Scientist: The target is a regulator protein from Streptomyces, or possibly one domain of it: MLTGADAELLVAGATGAHLDPSMLRPADPLDVVLRILNNVRAWAAARPERSDVALWAVELSLLLPSHPARLRYERAQLLVGRGDFLGGAVELEAYAEVLGAVDEGAADRVRGEAHAARAMLN

The starting design is a 68-residue minibinder: MRLLKALEKYSPKLRELLIRIFAQAYKMAGGDEEFASLFGFDDDDEEFFSDFPVTRETVKRTLEDFAQ

Here is the predicted structure of the unmutated complex.
């Protein structure tokens, strides 16, 4: 069973950094909590009507010091999808600023998403 | 009791947090059987769930304990 190792590799891939030894410690209790919350998010991802569960799990995951940065984007998308267009747009803009340091093309796309979300406001 | 058995290898504080997270997620899922089977959860496991919701404060307190 490689679920924990897959999550650790995914986190490292999302940051674009080399794995450090602390990220490879599979018995870290906080990583166990994050892995469980990842499973909750996966269950909710197949169920668009349960975005309340997805948002709850993401918000708890973001309190963990080892959370992947991509979770900020996921939360922002959930906010937009749930009709919080301003909250989602603000978070998309913040994530794009961080993403811009690594991938300008992706950051531009995320800024486009933020613009679209703000356009839903009248 | 597959969920409770899987958690026996963790410290008591971590086990409690994980149980509370499962319990709250299960309640939010409306008692979905597919959700329960995903984690090996059964009716016997439900007897041990706390009624207190998992909040940001719950997680922060647990994190403070692990930092020590």
């Amino acid at each position: 069973m490689l679920t924990g190792a897959d999550a650790e590799l995914l986190v490292a891939g999302a940051t674009g950094a080399h794995l450090d030894p602390s990220m490879l410690r599979p018995a870290d209790p906080l990583d166990v909590v994050l892995r469980i919350l990842n499973n909750v998010r996966a269950w909710a991802a197949a169920r668009p009507e349960r975005s309340d569960v997805a948002l709850w799990a993401v918000e708890l995951s973001l309190l963990l010091p080892s959370h992947p940065a991509r979770l900020r984007y996921e939360r922002a998308q959930l906010l937009v999808g749930r009709g919080d267009f301003l909250g989602g747009a603000v978070e998309l803009e913040a994530y794009a600023e961080v993403l811009g340091a690594v991938d300008e093309g992706a950051a531009d796309r995320v800024r486009g998403e933020a613009h679209a979300a703000r356009a839903m406001l009248n | 009791m597959r969920l409770l058995k899987a958690l026996e290898k963790y410290s008591p504080k971590l086990r409690e947090l994980l149980i509370r997270i499962f319990a709250q997620a299960y309640k939010m899922a409306g008692g979905d059987e597919e959700f329960a089977s995903l984690f090996g959860f059964d009716d016997d496991d439900e007897e041990f769930f706390s009624d207190f919701p998992v909040t940001r404060e719950t997680v922060k307190r647990t994190l403070e304990d692990f930092a020590q």

What is the site like?

Colleague: It is mostly helical. The target offers aliphatic side chains such as Leu30, Val33, Ile36, Val40, Leu60 and Leu63, the rings of Trp43 and Trp56, and charges including Arg47, Arg50 and Asp52. All the structures and binding effects we discuss are predictions, not measurements. The starting design has no reliable pose, but it is our reference until a candidate scores above it.

Scientist: What does F35R do in the binder's third helix?

Colleague: It scores below the reference. An aromatic ring gives way to a flexible, charged chain, but neither design docks reliably, so contacts cannot explain the result.

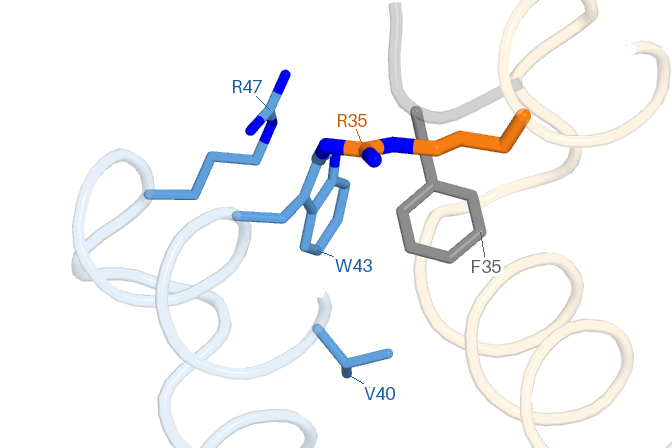
F35R is shown with the old side chain gray, the new one orange, and target Val40, Trp43 and Arg47 blue. Each close-up shows one of several predicted models, with close polar atoms joined by dashes; the description keeps to bonds found in a majority of the models.

Scientist: How about A25I, F39N and L63F, in helices two, three and five?

Colleague: That candidate is computed to be unfavorable. Two hydrophobic side chains grow and another turns polar, and the binder's placement stays uncertain.

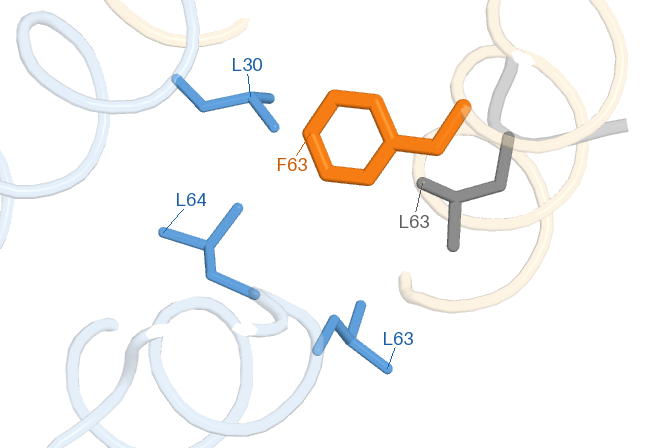
L63F appears with target Leu30, Leu63 and Leu64, the old binder overlaid on the new pose.

Scientist: And L38Q alone?

Colleague: It scores about level with the reference and is not kept. An amide at this third-helix position leaves the pose unresolved.

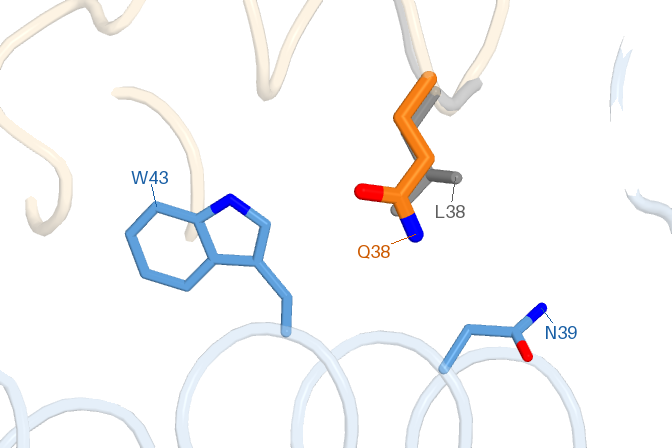
L38Q appears with target Asn39 and Trp43, the old binder overlaid on the new pose.

Scientist: What about L17K, L18M and A29E in helix two?

Colleague: The calculation disfavors them. Two nonpolar residues become charged, though without a dependable pose the cause remains open.

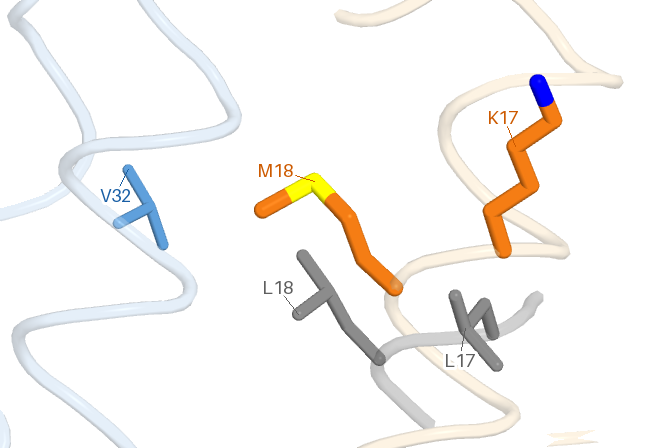
L18M and L17K appear with target Val32, the old binder overlaid on the new pose.

Scientist: And L18Y with I21R, in the same helix?

Colleague: The pair underperforms in silico. Both side chains become larger and more polar, and again there is no trustworthy interface to interpret.

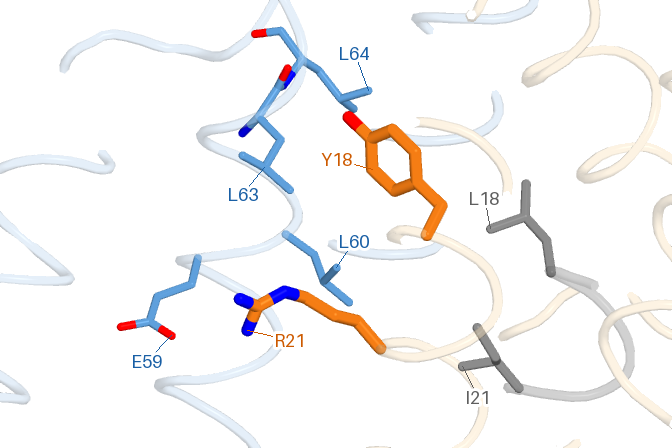
L18Y and I21R are superimposed on the old binder near target Glu59, Leu60, Leu63 and Leu64.

Scientist: What happens with A6S, R56P and F66W?

Colleague: They are favored by the calculation, and this candidate becomes the reference. A defined pose emerges, with binder Ser6 in helix one against target Leu10, and binder Pro56 in helix five against target Glu59 and Leu60. Binder Trp66 finds no consistent partner. Proline might steady the start of its helix, but no single mutation can take the credit.

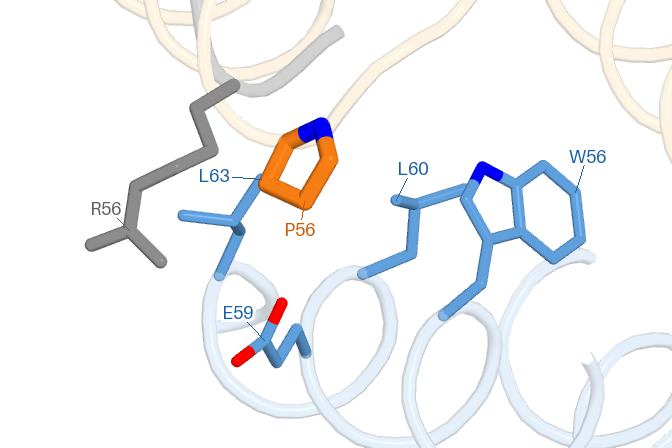
R56P is shown in overlay with target Trp56, Glu59, Leu60 and Leu63.

Scientist: From there, what do E34D and L38A do in helix three?

Colleague: They are predicted to strengthen binding, and both carry forward. Binder Glu34 has a salt bridge to target Arg47, whereas Asp34 only grazes that arginine and target Trp43. Binder position 38 trades a faint contact with target Ala12 for one with Trp43. As the pose shifts, binder Leu14 reaches target Val32, binder Met28 reaches target Asp52, and binder Ala25 leaves target Val40. The backbone hydrogen bond to target Arg50 passes from binder Met28 to Ala29. The shorter side chains may let the binder settle differently.

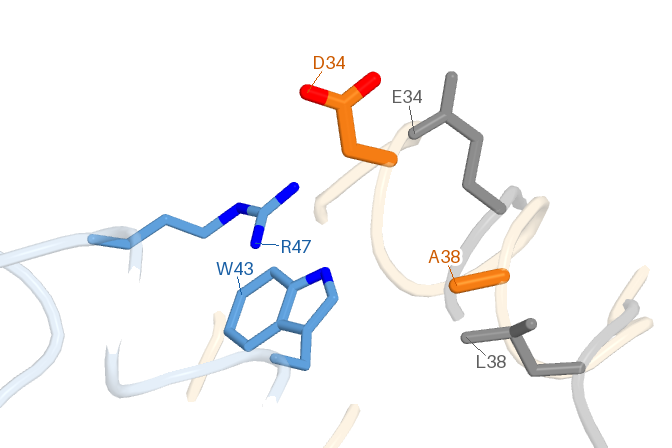
L38A and E34D appear with target Trp43 and Arg47.

Scientist: How do A29W, V54F and W66V fare?

Colleague: They score far below the reference. Binder Ala29, late in helix two, rests against target Trp43 and bonds to target Arg50; tryptophan does neither. In a binder loop, Phe54 loses the packing and backbone hydrogen bond that Val54 makes with target Trp56. Binder position 66 still meets target Leu30. The added bulk may be what displaces the binder.

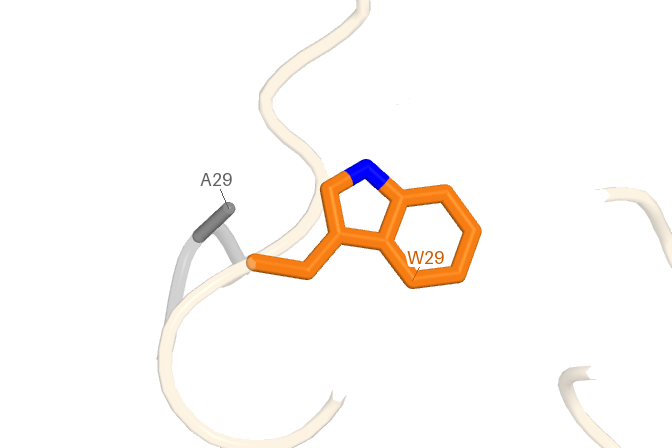
A29W is shown in overlay, with no target residue near enough to draw.

Scientist: What about A29L, D34E and F35V?

Colleague: That set is computed to be strongly unfavorable. Binder Leu29 touches target Trp43 and Val53, but the backbone bond to target Arg50 reverts to binder Met28, which leaves target Asp52. Binder Val35 keeps the phenylalanine's contact with target Trp43, and binder Glu34 regains the bridge to target Arg47. That bridge apparently cannot offset the other changes in this shifted pose.

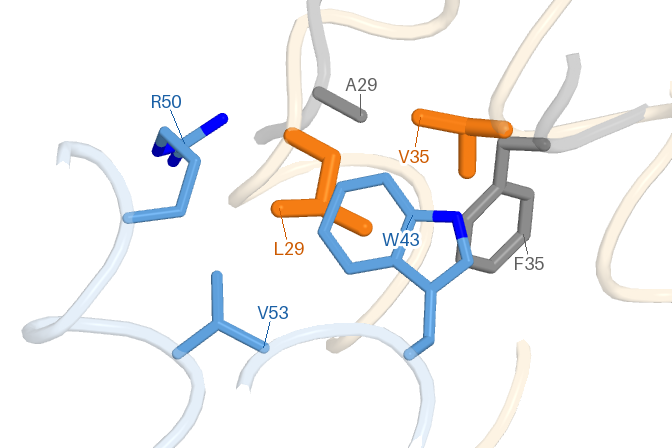
A29L and F35V are shown in overlay with target Trp43, Arg50 and Val53.

Scientist: And Q24I with F39Y?

Colleague: They are predicted to weaken binding greatly. Binder position 24 stays against target Trp56. Binder Phe39 lies across target Asn39, Val40 and Trp43, while tyrosine keeps Asn39, hydrogen-bonds to the Val40 backbone and loses Trp43. Binder Val54 and Pro56 also lose contacts. A plain ring may suit this patch better, although the two mutations cannot be separated.

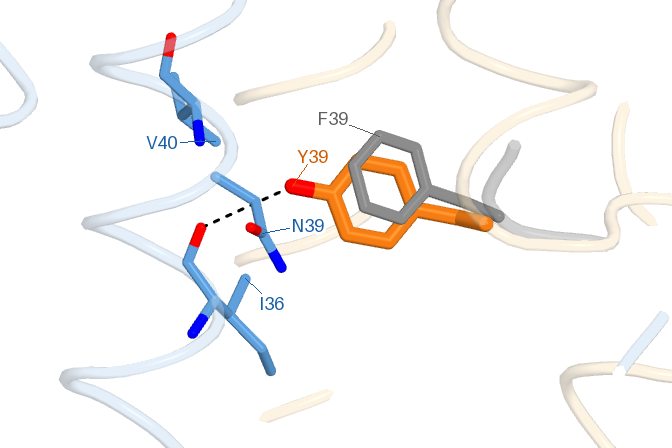
F39Y is shown in overlay with target Ile36, Asn39 and Val40.

Scientist: What does K60R do in helix five?

Colleague: It is computed to be about neutral, so the lysine stays. Both side chains lean on target Leu63, plausibly through their similar hydrocarbon stems.

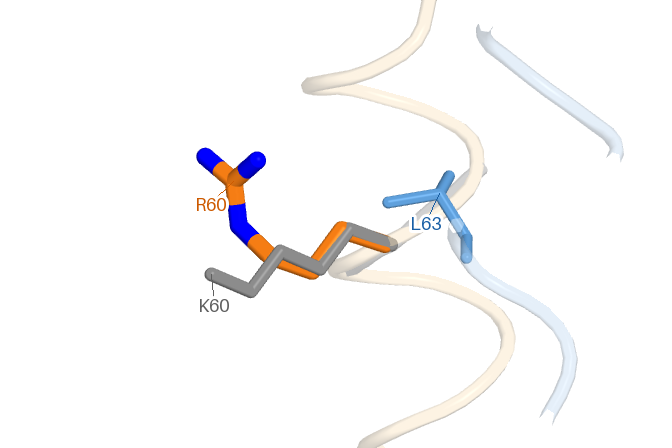
K60R is shown in overlay with target Leu63.

Scientist: How about A29Q and F39Q?

Colleague: The calculation heavily disfavors them. In the reference, both binder positions touch target Trp43; with two glutamines, no reliable pose remains. Polar amides are probably poor substitutes for that nonpolar packing.

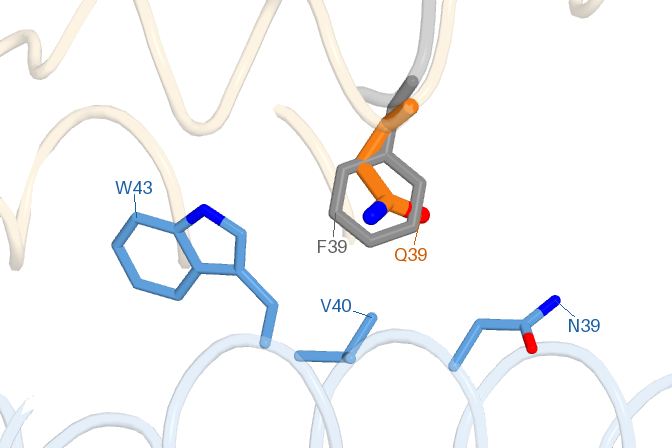
F39Q is placed on the earlier pose beside target Asn39, Val40 and Trp43.

Scientist: And I21L with F39H?

Colleague: This candidate underperforms badly in silico. Binder Ile21 lightly brushes target Val33, Leu37, Trp56 and Leu60 in the reference, but the variant cannot be placed with confidence. Altered branching at 21, a smaller and more polar ring at 39, or both could be responsible.

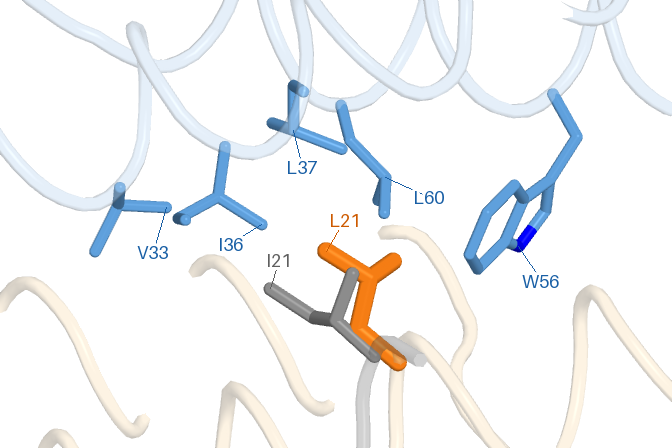
I21L is placed on the earlier pose beside target Val33, Ile36, Leu37, Trp56 and Leu60.

Scientist: What comes of M28K, A29L and D32E?

Colleague: They score well below the reference, a large drop. Binder Met28 spans target Asp52, Val53 and Trp56, while binder Ala29 and the loop residue Asp32 both engage target Trp43 and Arg50. The variant has no settled pose, perhaps because added charge and bulk disrupt this cluster.

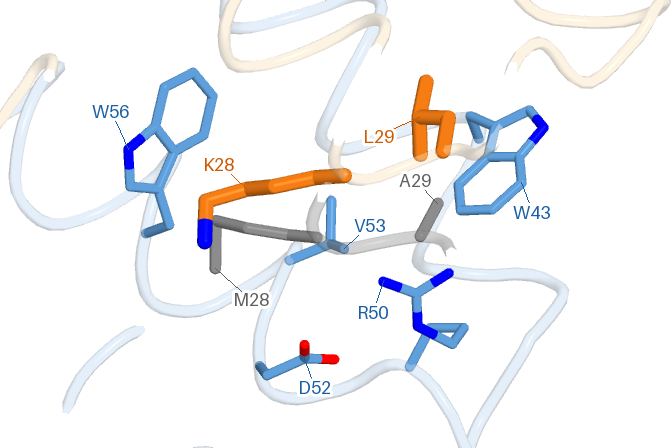
M28K and A29L appear with target Trp43, Arg50, Asp52, Val53 and Trp56.

Scientist: What about Y10V, F22W and D34Y?

Colleague: Together they are predicted to weaken binding sharply. Shrinking the binder's loop residue Tyr10 loses target Val32. Binder Trp22 keeps target Ile36 and adds Val40, while binder Tyr34 only skims target Asn39 and Trp43. The pose moves, and binder Leu14, Leu18 and Met28 lose contacts, so the larger ring's gain may come at the expense of the rest of helix two.

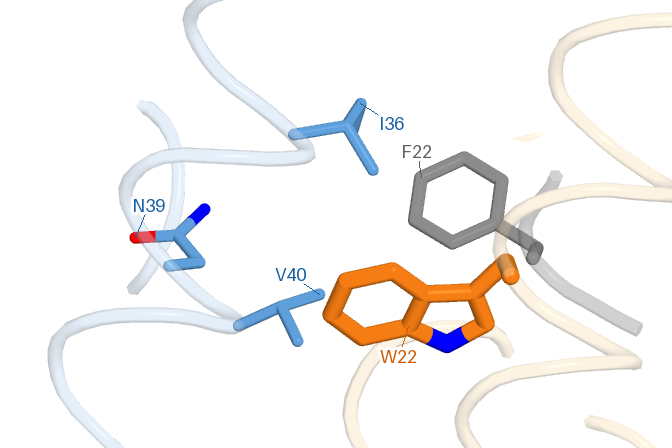
F22W is shown in overlay with target Ile36, Asn39 and Val40.

Scientist: And D34E, F39H and E64L?

Colleague: They are computed to be highly unfavorable. Binder Glu34 bridges to target Arg47, but binder His39 retains only target Asn39, losing Val40 and Trp43. Binder position 64 has no stable contact either way. The shifted pose also breaks binder Ala29's bond to target Arg50. Histidine seems unable to cover the surface that phenylalanine does.

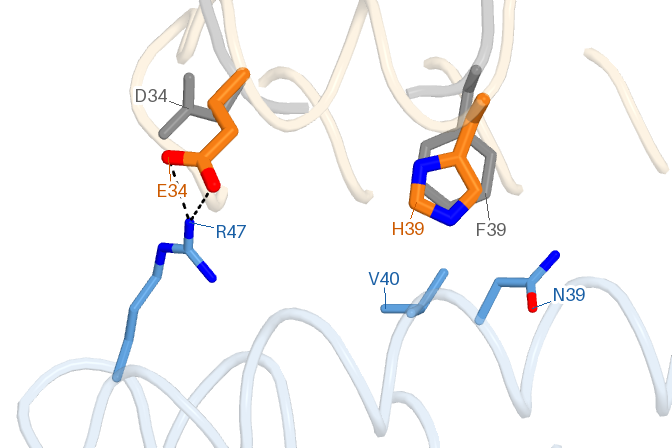
F39H and D34E are shown in overlay with target Asn39, Val40 and Arg47.

Scientist: What does W66F do alone?

Colleague: It scores far above the reference and replaces it. Near the end of helix five, binder Trp66 touches target Leu30, whereas phenylalanine meets both Pro29 and Leu30. The pose adjusts: binder Leu17 gains target Val33, binder Ala25 gains target Val40, and binder Asp34 hydrogen-bonds to target Trp43. Binder Val54 and Pro56 give up target Trp56 and Leu60, respectively. The smaller ring probably lets the helices seat better. Since this restores the starting residue, the earlier gain may owe more to A6S or R56P than to F66W.

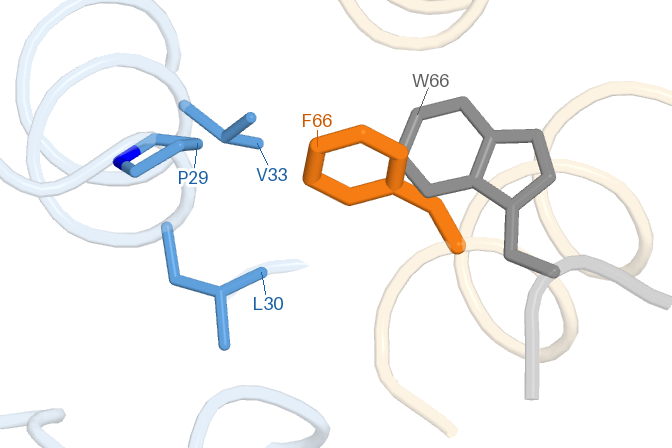
W66F is shown in overlay with target Pro29, Leu30 and Val33.

Scientist: How do F22I, D34Y and L63V fare?

Colleague: They are strongly disfavored by the calculation. Binder position 22 keeps target Ile36, but Tyr34 loses the aspartate's hydrogen bond to target Trp43 and salt bridge to target Arg47. Binder Leu63 nestles among target Leu60, Leu63 and Leu64, while valine, in a shifted pose, meets target Leu30 and Pro65 instead. Losing either the polar anchor or the leucine cluster could explain the drop.

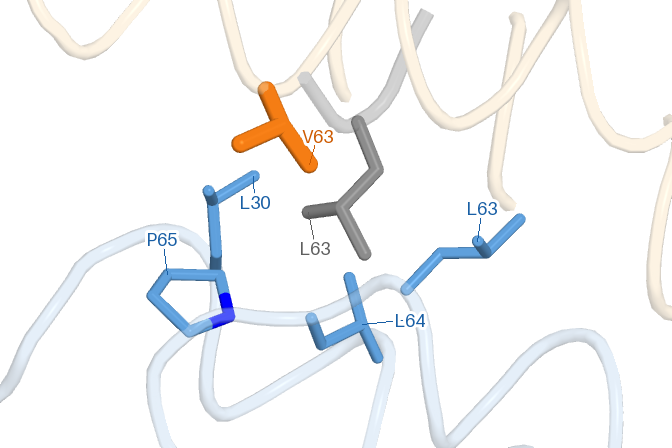
L63V is shown in overlay with target Leu30, Leu63, Leu64 and Pro65.

Scientist: Which design comes out best overall?

Colleague: The one carrying A6S, E34D, L38A and R56P, with binder Phe66 restored. It scores far above the start and has a confidently predicted interface. Its sequence is: MRLLKSLEKYSPKLRELLIRIFAQAYKMAGGDEDFASAFGFDDDDEEFFSDFPVTPETVKRTLEDFAQ

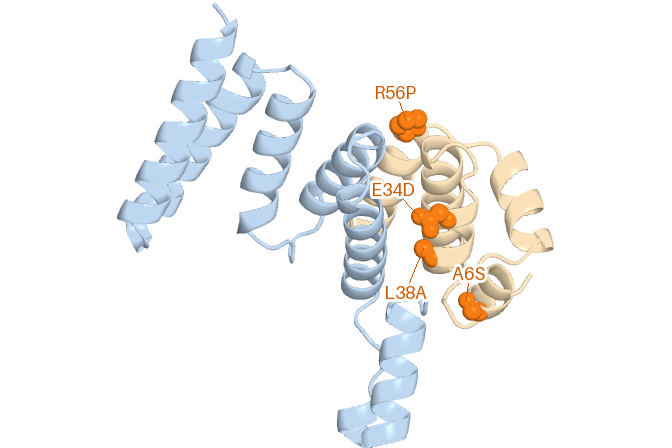
The whole complex shows the target in pale blue, the binder in pale orange, and side chains that differ from the start as orange spheres.

Scientist: So what does this target want from a binder?

Colleague: The predictions favor a broad hydrophobic face with polar anchors. Binder Leu17, Leu18, Ile21, Phe22, Ala25 and Met28 cover the target from Val33 to Trp56. Binder Ala29, Phe35 and Phe39 gather around target Trp43, with a small residue apparently preferred at 29 and a nonpolar ring at 39. In helix five, binder Leu63 joins the target's leucines and binder Phe66 covers target Pro29 and Leu30. Binder Asp34 supplies a short acid for target Trp43 and Arg47, and binder Lys9 pairs with target Asp6.

The calculations disfavor candidates that enlarge binder position 29, make 39 more polar, or replace Asp34 with glutamate or tyrosine, though those lessons all come from combined mutations. The cleanest preference is for phenylalanine over tryptophan at 66. An added salt bridge or hydrogen bond does not appear to pay when the surrounding packing is lost.